Researcher: The target is aspartate kinase from Pseudomonadota, possibly a single domain: MAPRIKLRLLDGAYGVARLHADASIPAWADGAGFLSISRTDDELSVVCRQERIPDDVQSDIGWNCLKLQGPFAFDETGIVLSVIEPLSTNDIGIFVVSTFDGDHLLVKSKDLEKTSELLADAGHSLV

The starting nanobody, numbered sequentially along the chain, is: QVQLAETGGGLVQPGGARTLSCAASESLDNLVYTGWYRQAPGKPRELVAEIMKIGIAYYGDSLKGRFTISRDNAANTVNLQMNNLAPEDTALYYCNAIRQEGSRSKRYWGQGTQVTVSS

Predicted structure:
């Protein structure tokens, strides 16, 4: 049986901000909603509610965040694949942030309606 | 370049109501988000309300229930109905829009309209 996943549309719009790799974690990142902070040798990347990102910070805004509702068992495979495959094959740009408890899917706001249709066609549901 | 023009500001008594309107220079169908922010003197700008092209609206935490955002696609305006206004609602209210331009999103701001709630 293919996985059937419940996804929840989080409130608000999201953005992805880029800071220098050696930057301090900005105070504006912290707040309500989903927050992801990733540091690499090349950048400090912050995913958060877009209204918190200062206008002068390099960023890509206008994302919506869908939380994949868990829990997921050890023997469940293809959870993320089952969600992203219908989107990818229809040229929807996305990214996924995986955490200990689950996954968050980011889609551009312009694609949210089509994303909802594609996920429903694949047997998933938005709650 | 999207131009946004706010109207409807002014002086209002406590408990009063007011509707702000934002006229966009292009079709709202090109704007994935439209909304209202506000900034009181000495305070950071905060989200009041925003509405997606598909009609889903988001509100600032303390404002839900008193304020209602709507799109009027025929008039090409985004409207903010404000009820039960209090002195803490005194602020410069800015229209905001996000236009999708290919793979990128670009933010536009209006000049703002002042709402003053007399104490």
């Amino acid at each position: 049986m293919a996985p059937r996943i419940k996804l929840r549309l989080l409130d608000g719009a999201y953005g992805v901000a880029r800071l220098h790799a050696d930057a301090s974690i900005p105070a504006w990142a912290d707040g309500a909603g989903f927050l992801s902070i990733s540091r690499t040798d090349d950048e400090l990347s912050v995913v958060c509610r877009q209204e918190r990102i200062p206008d002068d910070v390099q960023s890509d805004i206008g994302w919506n965040c869908l939380k994949l509702q868990g829990p997921f068992a050890f023997d469940e495979t293809g959870i993320v694949l089952s969600v992203i495959e219908p989107l990818s094959t229809n040229d929807i740009g996305i990214f996924v942030v995986s955490t200990f408890d689950g996954d968050h899917l980011l889609v551009k706001s312009k694609d949210l309606e089509k994303t909802s249709e594609l996920l429903a066609d694949a047997g998933h549901s938005l709650v | 370049q999207v131009q946004l023009a706010e109207t409807g500001g002014g002086l209002v008594q406590p408990g009063g109501a007011r509707t702000l309107s934002c006229a966009a220079s292009e079709s709202l169908d090109n704007l994935v988000y439209t909304g209202w922010y506000r900034q009181a003197p000495g305070k950071p700008r905060e989200l009041v309300a925003e509405i997606m092209k598909i009609g889903i609206a988001y509100y600032g935490d303390s404002l839900k229930g008193r304020f209602t955002i709507s799109r009027d696609n025929a008039a090409n305006t985004v409207n903010l109905q404000m009820n039960n206004l209090a002195p803490e609602d005194t602020a410069l209210y800015y229209c905001n829009a996000i236009r999708q331009e290919g793979s990128r999103s670009k933010r536009y701001w209006g000049q703002g309209t002042q709402v003053t709630v007399s104490s």

Modeller: All structures and effects here are computed rather than measured, and each outcome comes from comparing predicted interfaces.

Researcher: Where does I54T+Y58L land relative to the starting sequence?

Modeller: Below it in predicted binding. In the binder's CDR2, I54 rests against target E113, while Y58 lies on the target's D11–G12 loop. The variant has no reliable docked pose. Both replacements are smaller and may cover less surface, but their effects can't be separated here.

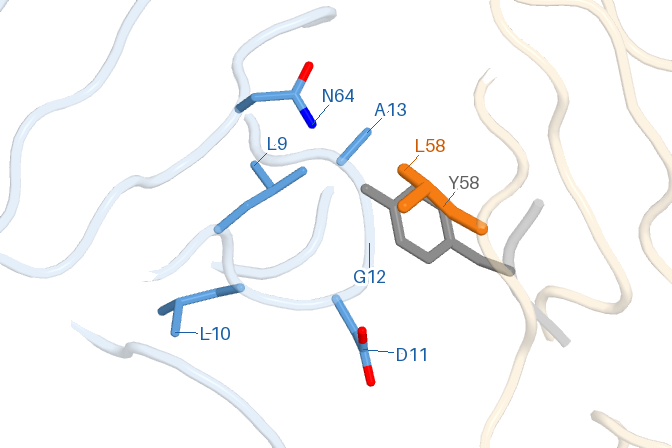
Y58L beside target D11, G12 and N64, with the old side chain gray, the new one orange and target residues blue. Throughout, dashed lines are the polar contacts of just the one model drawn; only those that persist from model to model count as bonds in the text.

Researcher: Would I54R+S105W disrupt binding?

Modeller: Yes, binding is predicted to suffer, and the pose becomes uncertain. Binder S105, in CDR3, nestles against target I61, hydrogen-bonding to its backbone and to K108. Tryptophan may be too bulky there, though the arginine at binder position 54, near target E113, could also contribute.

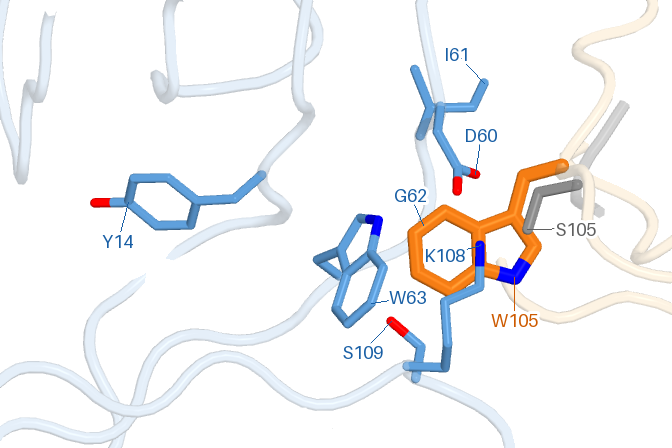
S105W, laid onto the parent pose, near target D60, I61 and K108.

Researcher: Is I56K+Y58P positive, negative or null for affinity?

Modeller: Negative, the prediction says, with no dependable pose. Binder I56 only grazes target L9, so it has little contact to lose. Proline removes the Y58 ring from the target loop and could distort the binder's backbone, making it the likelier, though unproven, cause.

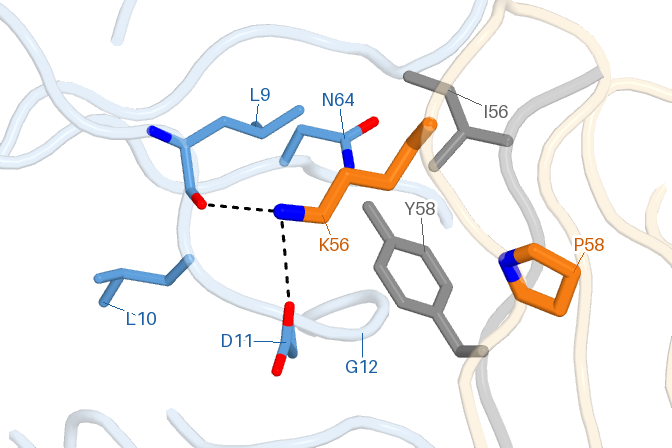
I56K+Y58P near target L9, D11 and G12.

Researcher: How does V32I+T34V compare with the parent sequence?

Modeller: Far above it in the predictions, so both CDR1 edits are carried forward. I32 meets target K110 as valine did, and position 34 has no steady contact either way. The gains appear elsewhere: binder R104 leans on target D60, S105 makes a backbone hydrogen bond to D60, and W109 hydrogen-bonds to target D55. The more hydrophobic pair may settle the binder's loops, but neither edit can take sole credit.

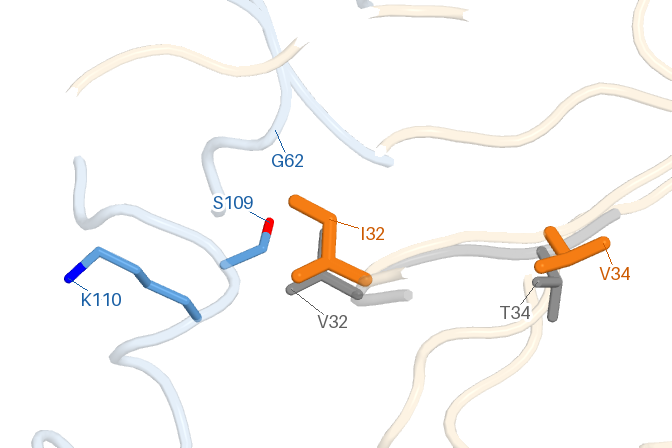
V32I+T34V near target G62, S109 and K110.

Researcher: Would Q100F disturb binding?

Modeller: Yes, severely, according to the model. Q100 in CDR3 sits against target K110, and phenylalanine reaches both K108 and K110. However, binder R104 loses its packing on target D60, and W109 its packing on D55. Fitting a ring beside those lysines may shift CDR3, costing more than the added contact returns.

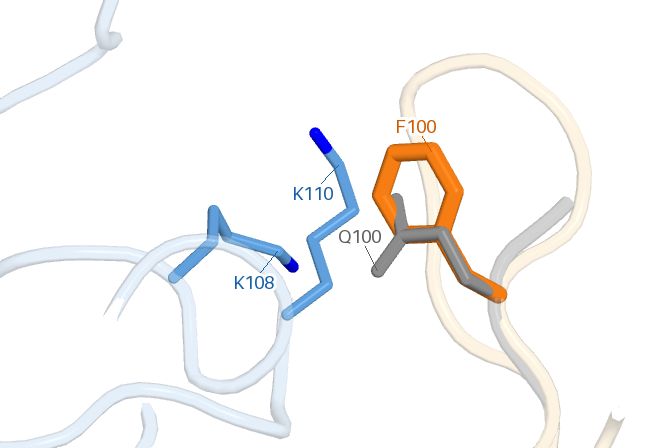
Q100F beside target K108 and K110.

Researcher: How would you rate Y33N+S103A for affinity?

Modeller: Strongly negative in the prediction, with no trustworthy pose. Binder Y33 lies against target A13 and S109 and hydrogen-bonds to S109, whereas S103 in CDR3 merely brushes target D60 and K108. Asparagine can't cover as much surface as the ring, which plausibly matters more, although the edits come together.

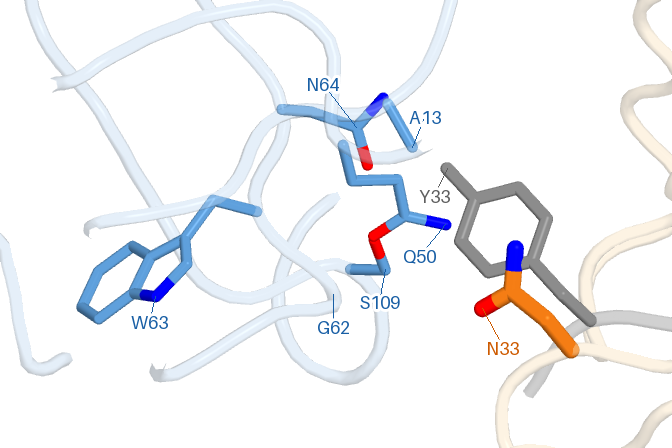
Y33N near target A13, N64 and S109.

Researcher: Where does I54P+Y58E land?

Modeller: Far below the parent sequence in modelled binding, and its placement is unresolved. Binder I54 now only skims target L112 and E113, while Y58 covers D11 and G12 and hydrogen-bonds to target N64. Glutamate would replace that ring with a negative charge near D11, and proline may strain CDR2. Either could hurt.

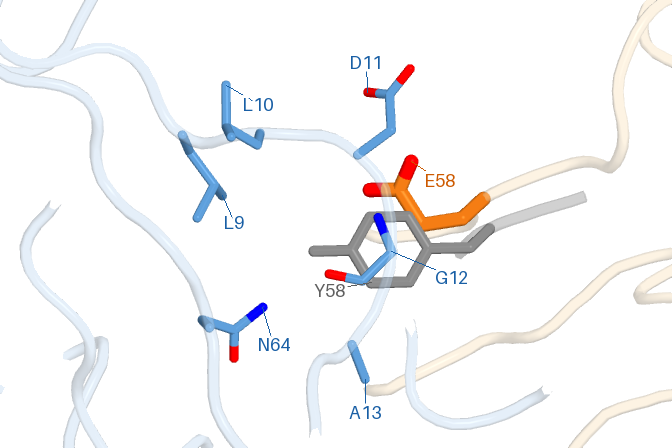
Y58E near target D11, G12 and N64.

Researcher: Would Y58L alone disrupt binding?

Modeller: Yes, the predicted loss is large, and no convincing pose remains. This isolates position 58: a hydrophobic side chain isn't enough. Leucine lacks both the flat face that tyrosine lays on target D11 and G12 and the hydroxyl that can bond to N64, and this variant doesn't say which matters.

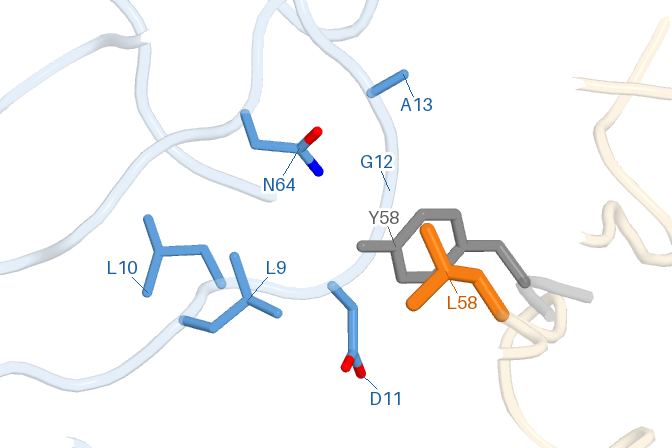
Y58L near target D11, G12 and N64.

Researcher: Is K53N positive, negative or null?

Modeller: Positive for predicted affinity, and it joins the parent sequence. Neither lysine nor asparagine at this CDR2 position touches the target consistently, so the contacts don't explain the gain. An effect on loop shape or charge is possible.

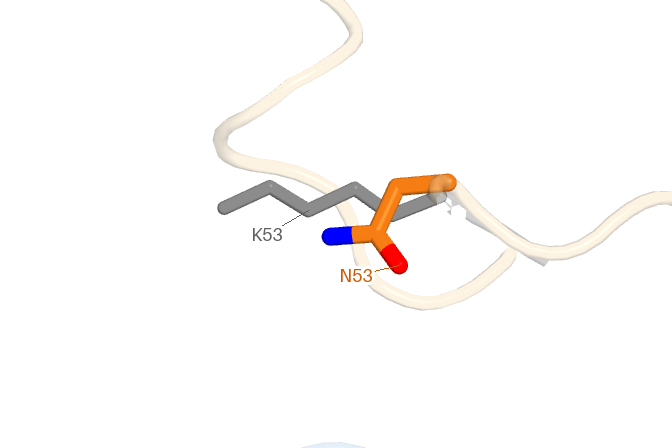
K53N, with no target residue close enough to be drawn.

Researcher: Where does E50Q+S105V fall against the parent sequence?

Modeller: Far below it in the predictions, without a reliable pose. Binder E50, in CDR2, lies near target E51, so removing its charge looks sensible. But valine also removes the hydroxyl of S105, which bonds with target D60, I61 and K108 through its backbone and side chain. That loss could outweigh any relief, and E50Q's own effect remains unknown.

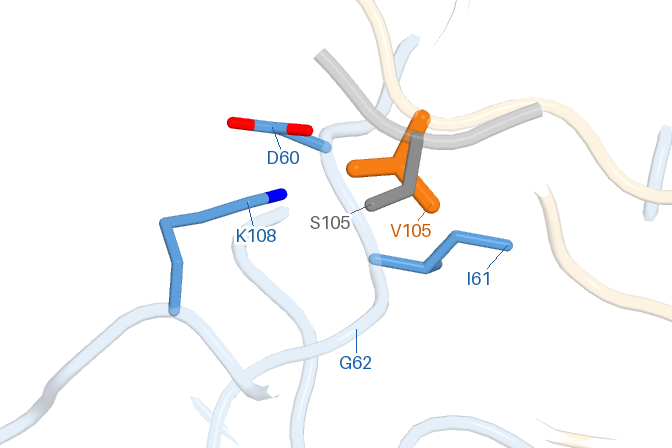
S105V, laid onto the parent pose, near target D60, I61 and K108.

Researcher: Would I32M+Y58P interfere with binding?

Modeller: Yes, the model predicts a steep drop and can't place the binder with confidence. I32 fits against S109 and K110 on a target helix, where flexible methionine might sit less snugly. Proline again strips away Y58's loop packing and its bond to target N64, which may be explanation enough.

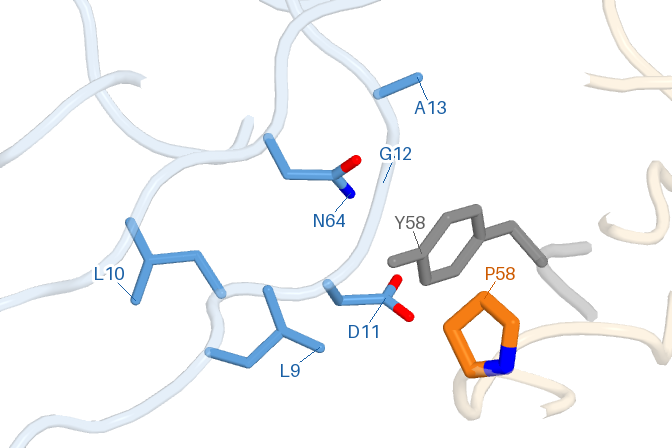
Y58P, laid onto the parent pose, near target D11, G12 and N64.

Researcher: How does I32N+S103K rate for affinity?

Modeller: As a large predicted loss. Binder N32 hydrogen-bonds to target S109, but isoleucine's packing on S109 and K110 is gone, as is binder Y33's bond to S109. New contacts of Y33 with target G62 and Y58 with target A13 don't compensate. Position 103 remains marginal to target D60 and K108, so I suspect the lost packing, though lysine's charge may contribute.

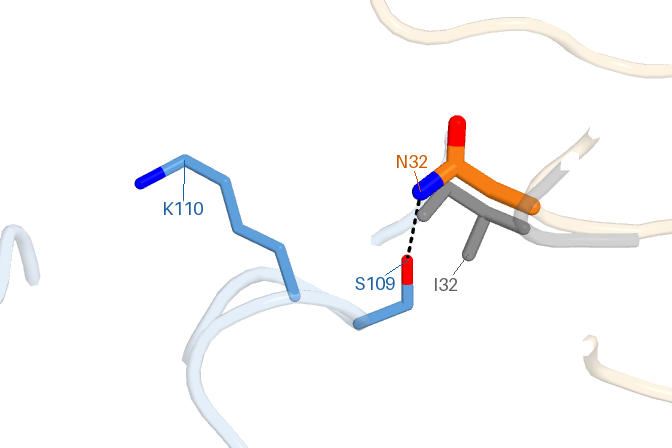
I32N beside target S109 and K110.

Researcher: Where does Y33F+Y59F land?

Modeller: Above the parent sequence in predicted binding, so both edits stay. F33 keeps the ring against target A13 and S109 while giving up hydrogen bonds to N64 and S109, which suggests those are dispensable. Position 59, in CDR2, only grazes target R49 before and after. Binder E50 and R107 gain hydrogen bonds to target Q50, the latter to its backbone, and I54 settles onto target L112. Either edit could drive that adjustment.

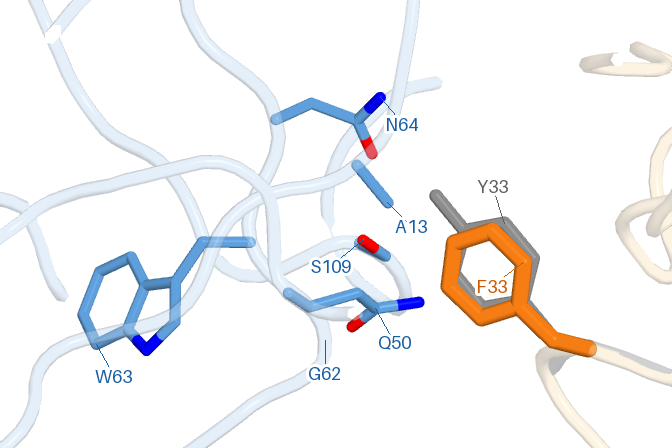
Y33F near target A13, Q50, N64 and S109.

Researcher: Would M52Y+Q100Y disrupt binding?

Modeller: Yes, badly, as modelled. M52 in CDR2 lies on target S109 and L112, and tyrosine trades L112 for K110. Y100 swaps packing on K110 for a hydrogen bond to target K108. Binder I32 and F33 both lose contact with target S109. New contacts form with target G62, Q58 and D55, and binder E50 no longer sits close to target E51, but the two rings seem to push the binder into a poorer fit overall.

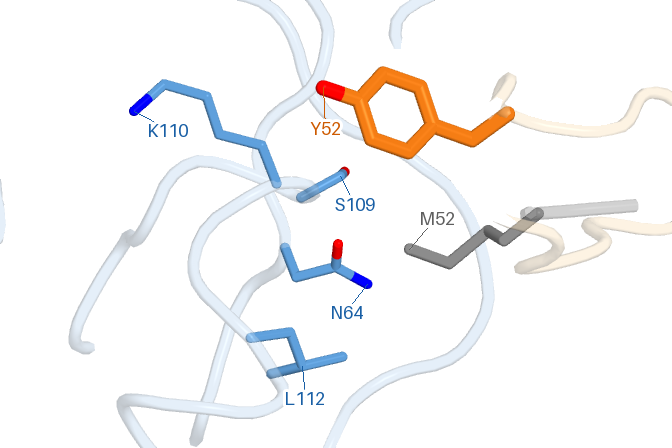
M52Y near target S109, K110 and L112.

Researcher: Is Y58K+S105L positive, negative or null?

Modeller: Heavily negative for expected affinity, with no settled pose. Lysine might pair with target D11, but it sacrifices Y58's ring and bond to N64. Leucine replaces the small, polar S105 beside target I61 and K108 with a larger group whose side chain can't hydrogen-bond. Either change could account for the drop.

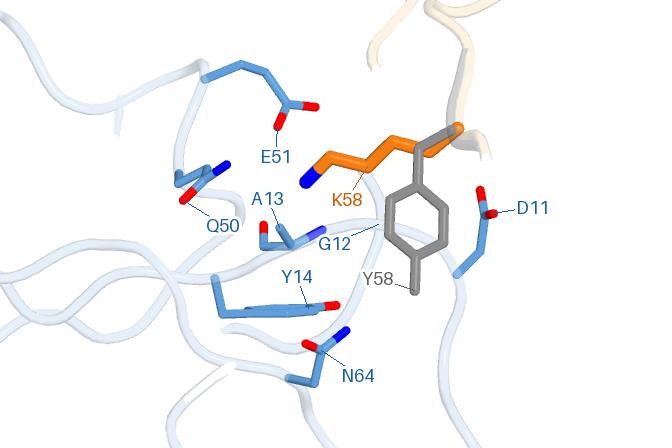
Y58K, laid onto the parent pose, near target D11, G12 and N64.

Researcher: Where does Y58F land?

Modeller: On par in the predictions, so the parent sequence keeps tyrosine. F58 loses the hydrogen bond to target N64 but still covers D11 and G12 and adds A13, while binder M52 picks up contact with N64. Set beside Y58L, this suggests that the flat aromatic ring matters much more than the hydroxyl.

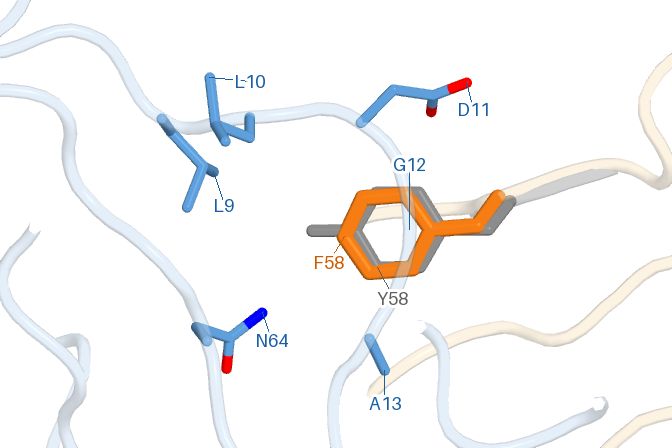
Y58F near target D11, G12, A13 and N64.

Researcher: Which design is best overall?

Modeller: The one carrying V32I+Y33F+T34V+K53N+Y59F, which has a confidently modelled interface and is predicted to bind far better than the start: QVQLAETGGGLVQPGGARTLSCAASESLDNLIFVGWYRQAPGKPRELVAEIMNIGIAYFGDSLKGRFTISRDNAANTVNLQMNNLAPEDTALYYCNAIRQEGSRSKRYWGQGTQVTVSS

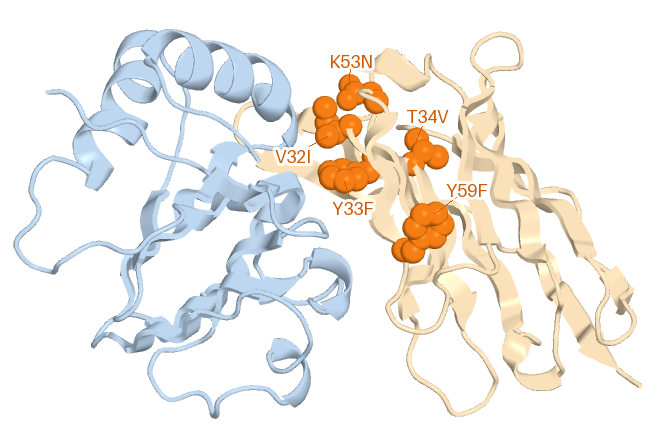
The final complex, with the target pale blue, the binder pale orange and side chains that differ from the start as orange spheres.

Researcher: What does this target want from a binder?

Modeller: The predictions favor aromatic rings at binder position 58, over the target's D11–G12 loop, and at 33, against A13 and S109, with neither seeming to need a hydroxyl. Along the target's S109–E113 helix, they favor the aliphatic I32, M52 and I54, with Q100 beside K110. At the target's D60–I61 strand, they favor a small hydrogen-bonding serine at 105, supported by I98, R104 and R107. Much of this rests on paired edits. V34, N53 and F59 belong to the best design despite making little or no contact.

The binder's framework also contributes in the model, though no edit tests it. Y37 and L47 meet target E51, W109 bonds to D55, and binder R45, D61 and K64 form salt bridges with target D55, R49 and D11, respectively.

The clearest things to avoid are a nonaromatic residue at 58 and a ring at 100. With less certainty, the predictions also disfavor asparagine at 32 or 33, tyrosine at 52, and bulky or nonpolar replacements for S105.